Editing a minibinder against HisH

The target is imidazole glycerol phosphate synthase subunit HisH, from Bacilli.

Target sequence: MIVIIDYDTGNTKSISKALDFIGLQNKISSNHAEILQADGVILPGVGAFPEAMQELGRRGLDVTLKEMAESGKPMLGVCLGMQLLLESSDEHLFTKGLGLIPGHVEKLPDEPGFAVPHMGWNQLEIKRSTPLTKKLGGEYVYYVHSYYANCPNEYIIATSGYSVEVPSMINKGNIYGAQFHPEKSGQIGLEILKGFKEVTESCKSSQQ

Starting binder: QDEFDEFVEELVEELVEEALEEDDSEETKELAERFKKHVPETIEMFFKHFGFNNLEEFKDFIYFIFDYLFR

A model of the two together, with the target as the first chain:
């Protein structure tokens, strides 16, 4: 059972449908006991970093997600949810994130030919093989974001070029992030979600 | 298909008008032009190749992008 974290953010239904399609049992929930008992979690998100962190805090979900991470259970942050995994963001005002992966979120440079937001399909460059990236080799994924992760290279597992080298996927231990929307990226997005399913199944076996 | 295309076009135009009534800056006009081009092209791609096949999902995507760009 995968829990999709419900903190009144969009795209939870689209993620749930993508998980249903690949046969991964899932539930949209904000219930702390259900989250803590899950085999893994997906942290979704659209909108602004400060508002999302405030809503997580109001629900006590920031504490719950940190407990999940410390227990070694798999986590996948999607779009804004990836950014929330980091230490901080400059979006609108300086805000602390969950601090699960080292890094800082800052605005994409607005340059000719690279309008902000970065919106549309862009190519992945795989930097490291993981369960989520092992079947990928330069495919296109769907982006819509104005801010990006500035994080140490050791946590970057895939990138795309858009004015700067954008970390498209990050990883530390069992914690993963994707800046793009796997639920909107077609077959390649489904392959990435199947990779996350593998991580949850491996982790569940080791905990029994 | 033609009914879906007409629905998407009408909703996109309605939302662009709404956005420009709130803010007629050059930045918002540029975003509105990107929205008008991007959304129908992406829905066509999804409809044909990725399995979006009902108007509720198209509305959800349209509002998702609209809210991201203009809110």
């Amino acid at each position: 059972m995968i829990v999709i974290i419900d903190y009144d953010t969009g795209n939870t239904k689209s993620i749930s449908k993508a998980l249903d399609f690949i046969g991964l049992q899932n539930k949209i929930s904000s219930n702390h006991a259900e989250i803590l008992q899950a085999d893994g979690v997906i942290l979704p998100g659209v909108g602004a970093f400060p508002e999302a962190m405030q809503e997580l805090g109001r629900r006590g979900l920031d504490v719950t997600l940190k407990e999940m991470a410390e227990s070694g259970k798999p986590m996948l942050g999607v779009c804004l949810g990836m950014q929330l995994l980091l230490e901080s963001s400059d979006e609108h005002l300086f805000t602390k994130g969950l601090g699960l992966i080292p890094g800082h979120v800052e605005k994409l440079p607005d340059e000719p030919g690279f309008a902000v937001p970065h919106m549309g399909w862009n190519q992945l460059e795989i930097k490291r093989s993981t369960p989520l990236t092992k079947k990928l080799g330069g495919e296109y994924v769907y982006y819509v974001h104005s801010y990006y992760a500035n994080c140490p290279n050791e946590y970057i597992i895939a990138t795309s070029g858009y004015s700067v080298e954008v970390p498209s996927m990050i990883n530390k231990g069992n914690i993963y992030g994707a800046q793009f929307h796997p639920e909107k990226s077609g077959q390649i997005g489904l392959e990435i979600l199947k990779g996350f399913k593998e991580v949850t199944e491996s982790c569940k076996s080791s905990q029994q | 298909q033609d009914e879906f295309d007409e629905f998407v076009e009408e909703l996109v135009e309605e939302l662009v008008e709404e956005a420009l009534e709130e803010d007629d800056s050059e930045e918002t006009k540029e975003l509105a032009e990107r929205f008008k081009k991007h959304v129908p092209e992406t829905i066509e791609m999804f409809f044909k190749h990725f399995g979006f096949n009902n108007l509720e999902e198209f509305k959800d995507f349209i509002y998702f992008i609209f809210d991201y760009l203009f809110r």

Every structure and outcome here is a computer prediction, and nothing has been measured in the lab.

Briefly, what does His49Gln do to binding? It greatly improves predicted binding, and this design becomes the current lead. His49, on the binder's second helix, has no stable partner. Glutamine rests against target Trp121 and hydrogen-bonds to the backbone of Tyr140, while its own backbone bonds to that of target Gln187. Nearby, binder Met45 and Phe50 gain contacts, suggesting that this end of the helix settles more snugly.

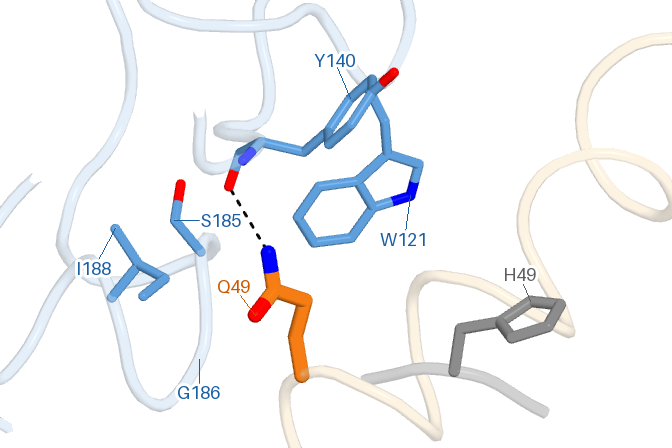
His49Gln near target Trp121, Tyr140 and Gly186, with the old binder laid onto the new pose, the old side chain gray, the new one orange and target residues blue. Dashes in these pictures mark polar contacts in a single prediction; the text goes by what most predictions agree on, which may be fewer bonds.

Is Thr42Met/Gln49Thr/Phe64His harmful or helpful? Very harmful, the prediction suggests, so it is dropped. In the current lead, Thr42 grazes target Trp121 and Tyr142, Gln49 makes its hydrogen bonds, and Phe64, on the third helix, lies against target Tyr142, Val144, His181 and Lys184. A more polar histidine may suit that patch poorly, but the edited binder cannot be placed reliably, and no single edit can be blamed.

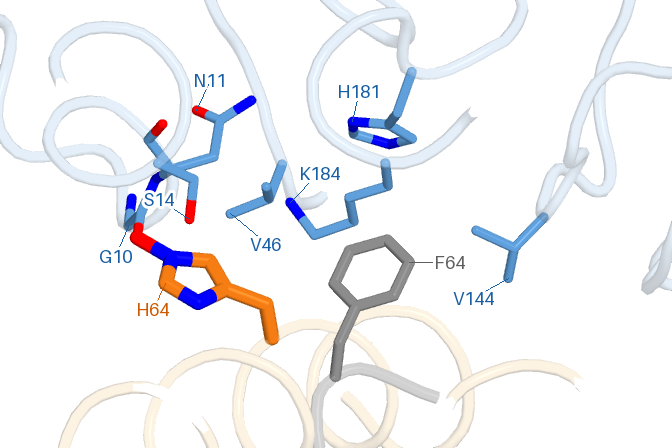
Phe64His near target Val144, His181 and Lys184.

Does Thr42Asn weaken or strengthen the binder's grip? It weakens the predicted grip and is not kept. Asparagine turns a light touch on target Trp121 into packing and a hydrogen bond. However, binder Gln49 loses its bond to target Tyr140, and binder Arg34 leaves target Ala115. These losses may outweigh the local gain.

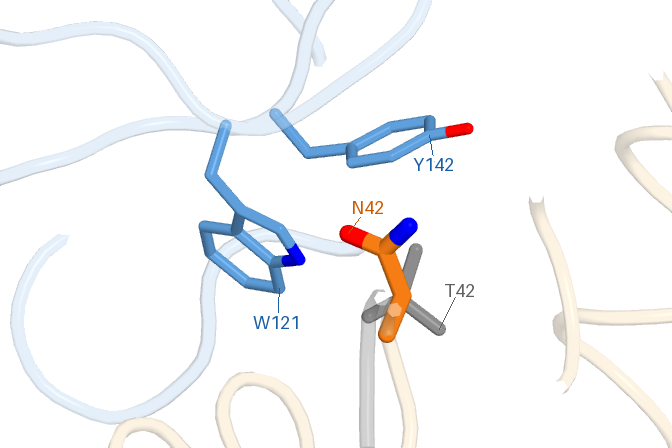
Thr42Asn beside target Trp121 and Tyr142.

In short, how does Phe61Tyr/Phe64Asp/Tyr68Gln affect binding? It severely impairs modelled binding, and the current lead stands. All three edits lie on the third helix, and the binder shifts position. Residue 61 loses target Tyr142. Asp64 trades aromatic packing for hydrogen bonds to target Asn11 and Ser14 and a salt bridge with Lys184, but sits near the like-charged Glu183. Gln68 reaches target Val46 and Gly47 while giving up Pro117, His145 and a bond to the Ser146 backbone. Together, the new polar contacts seem a poor substitute for the rings.

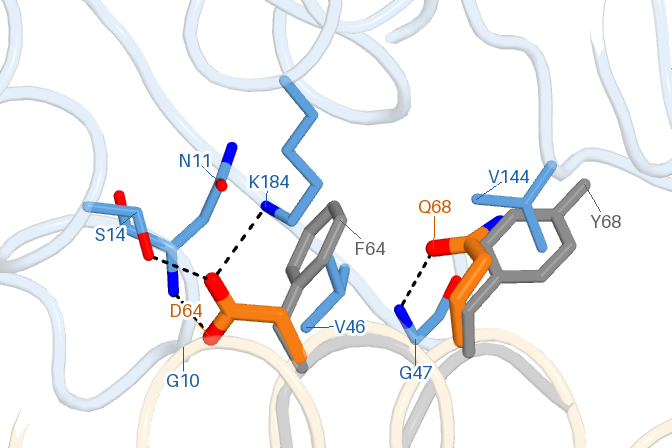
Phe64Asp/Tyr68Gln near target Asn11, Ser14, Val46, Val144 and Lys184, with the old binder laid onto the new pose.

Does Gln49His/Phe61Met/Tyr68Phe hurt or help? Neither, by prediction, so the current lead stays. His49 lacks the bond to target Tyr140 but here keeps Trp121 and Gln187. Met61 holds target Tyr142 and loses Lys184. Phe68 preserves the ring's packing but has no hydroxyl to bond with target Ser146. Binder Thr42 also gains a hydrogen bond to target Trp121. The retained packing may explain the tolerance, although opposing effects could be cancelling.

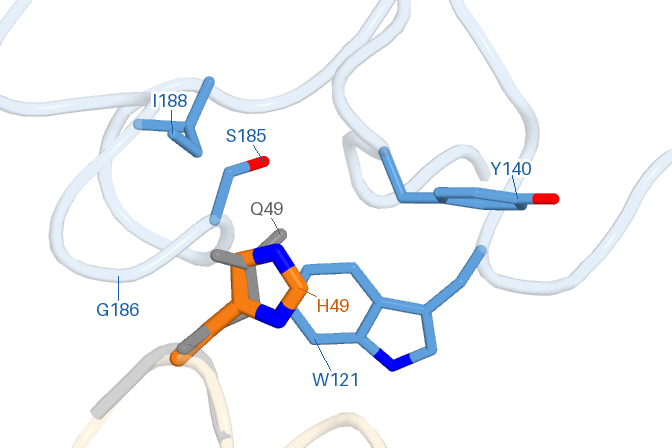
Gln49His near target Trp121, Tyr140 and Gly186.

Would Thr42Tyr/Gln49Met/Phe61Val loosen or tighten the hold on the target? It loosens the computed hold considerably and is discarded. Tyr42 adds packing against target Trp121 and Tyr142, plus hydrogen bonds. Met49, however, only leans on target Tyr140, losing Trp121 and the glutamine's hydrogen bonds, and the short Val61 no longer reaches target Tyr142. Any of these changes could contribute, including the extra bulk at binder position 42.

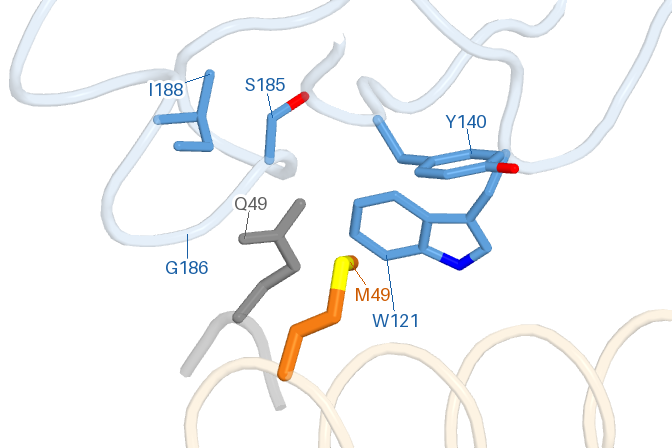
Gln49Met near target Trp121, Tyr140 and Gly186.

Briefly, what does Ile43Leu do to binding? It impairs predicted binding and is left behind. Neither side chain at this second-helix position steadily touches the target, so the contacts do not explain the result.

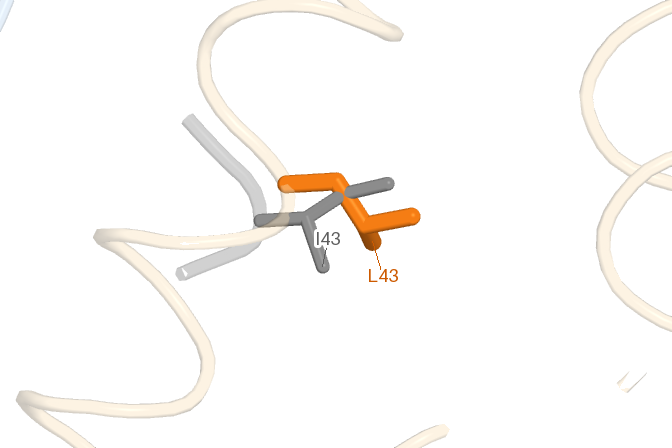
Ile43Leu, with no target residue close enough to draw.

Is Asp2Ser harmful or helpful? Neither, according to the prediction, and it is not adopted. The edit removes a negative charge at the start of the first helix, where neither residue engages the target.

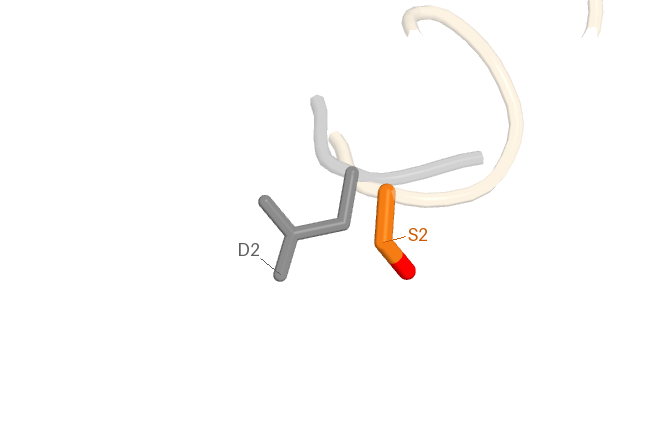
Asp2Ser, with no target residue within drawing range.

Does Thr42Asn/Gln49Ser/Phe61Trp weaken or strengthen the grip? It strengthens the predicted grip, and this design becomes the current lead, with all three edits carried forward. Asn42 sits against target Trp121, which threonine only brushes. Ser49 keeps target Trp121 and the backbone bond to Gln187 without the bond to Tyr140, so that bond appears dispensable. Trp61 leaves target Lys184 but offers Tyr142 a broader ring. The credit cannot be divided here, and since Thr42Asn alone is unfavorable, either its effect depends on its companions or they outweigh it.

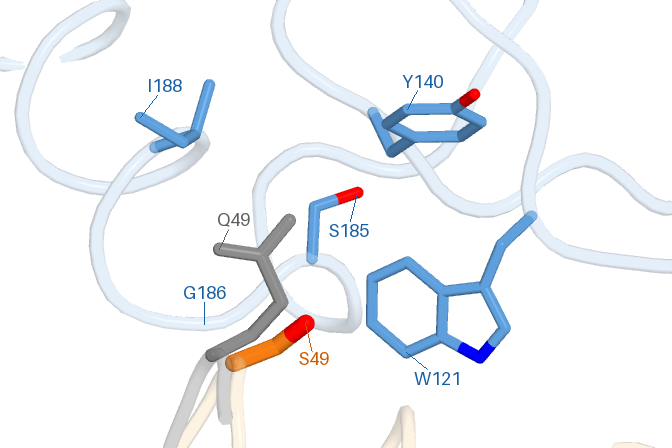
Gln49Ser near target Trp121, Tyr140 and Gly186.

In short, how does Leu55Phe affect binding? It has little predicted effect, and the current lead stays. This third-helix position makes no lasting target contact with either hydrophobic side chain.

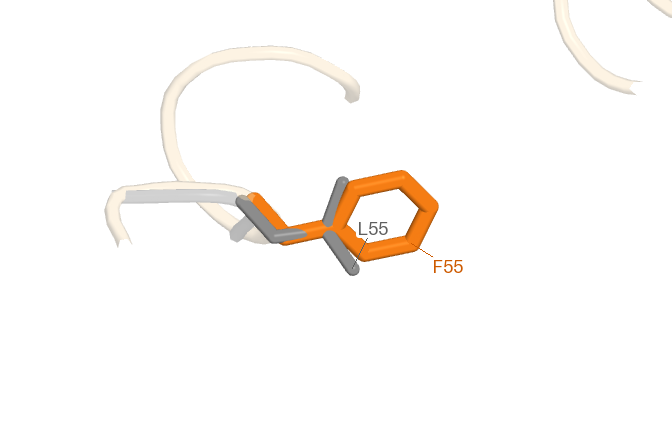
Leu55Phe, with no target residue near enough to show.

Does Phe66Tyr hurt or help? Neither, as modelled, so it is not kept. Although it lies on the third helix among interface residues, the ring finds no steady target partner with or without a hydroxyl.

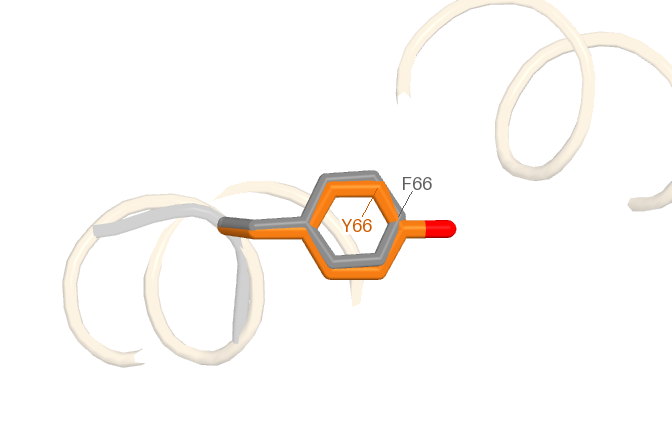
Phe66Tyr, with no target residue close enough to draw.

Would Trp61Met loosen or tighten the hold? It sharply loosens the predicted hold, so tryptophan stays. Methionine still touches target Tyr142 and even adds Lys184, so the list of partners does not explain the drop. A broad, rigid ring may fill this space better than a flexible chain. Methionine is tolerated in the earlier design where it replaces phenylalanine alongside other edits, which suggests a particular advantage for tryptophan in the current lead.

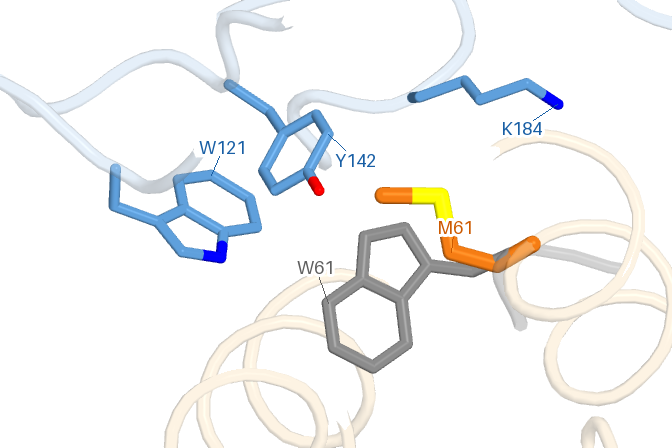
Trp61Met near target Trp121, Tyr142 and Lys184.

Briefly, what does Ser49Gln/Glu57Ala/Ile65Pro do to binding? It impairs computed binding and is dropped. Gln49 makes the same contacts as serine, Ala57 loses a faint contact with target Lys17, and Pro65 touches target Met119 in place of Tyr142. Proline lacks the backbone hydrogen that a helix needs and may distort the third helix, though its effect is not isolated.

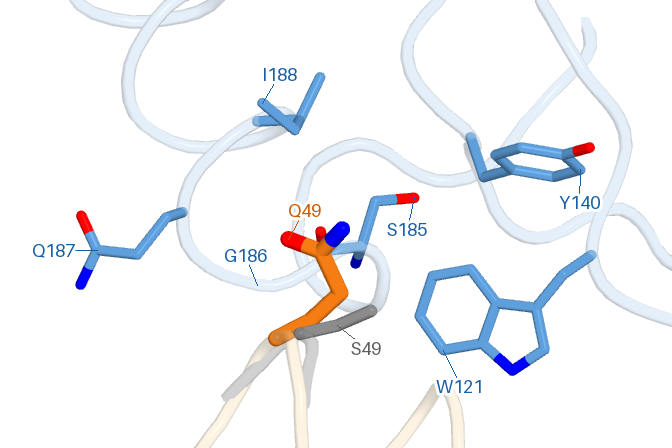
Ser49Gln near target Trp121, Tyr140 and Gln187.

Is His38Ala/Asn42Tyr/Phe64Leu harmful or helpful? Very harmful, by prediction, and the current lead stands. Ala38, on the second helix, removes a ring that lies against target Met119 and Tyr142 and hydrogen-bonds to the latter. Tyr42 adds bulk where asparagine meets target Trp121, and Leu64 replaces the ring against target Val144, His181 and Lys184. No reliable arrangement of the complex emerges, so lost packing and crowding are only possible causes.

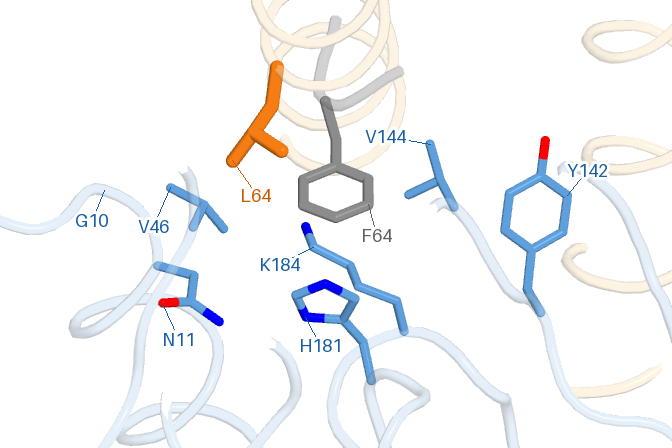
Phe64Leu near target Val144, His181 and Lys184.

Does Glu17Lys weaken or strengthen the grip? Neither: the predicted grip is essentially unchanged, and the edit is not kept. The charge reverses on the binder's first helix, where neither side chain has a stable target contact.

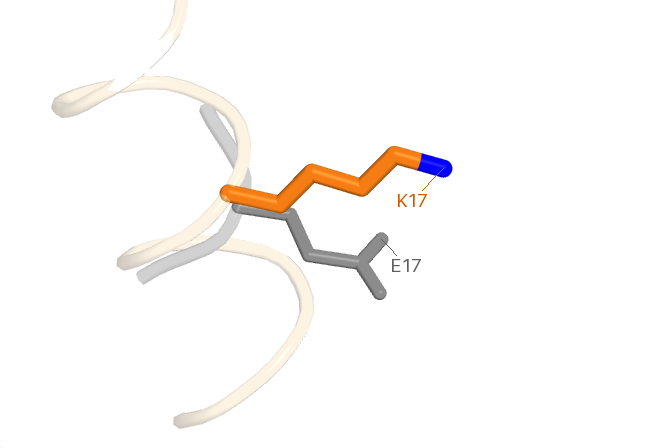
Binder edit Glu17Lys, with no target residue near enough to show.

The best design overall carries Thr42Asn/His49Ser/Phe61Trp relative to the start. It is predicted to bind far better, with a confidently modelled interface.

Final binder: QDEFDEFVEELVEELVEEALEEDDSEETKELAERFKKHVPENIEMFFKSFGFNNLEEFKDWIYFIFDYLFR

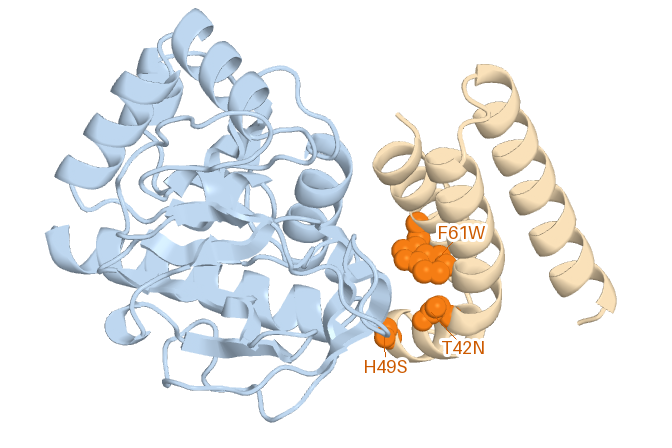
The whole final complex, with the target pale blue, the binder pale orange and the side chains changed by Thr42Asn/His49Ser/Phe61Trp as orange spheres.

The predictions favor a binder that meets this target with its second and third helices. On the second, Arg34 bonds to the target backbone at Val116 and Pro117, and His38 meets target Met119 and Tyr142. Binder Asn42, Met45 and Ser49 gather around target Trp121, while Phe50 covers the target loop from Lys184 to Gly186. Binder position 49 does best with a polar residue, such as serine or glutamine, that touches target Trp121 and allows the backbone bond to Gln187.

On the third helix, the predictions favor aromatic rings: tryptophan at 61 against target Tyr142, phenylalanine at 64 against target Val144, His181 and Lys184, and tyrosine, or perhaps phenylalanine, at 68 against target Pro117, Val144 and His145. Binder Ile65 and Leu69 add hydrophobic packing, and Asp60 pairs with target Lys17.

Ile43Leu, Trp61Met and Thr42Asn without its companion edits are each disfavored. Combined edits also suggest avoiding polar replacements for the rings at 64 and 68, bulky residues at 42, alanine at 38 and proline at 65.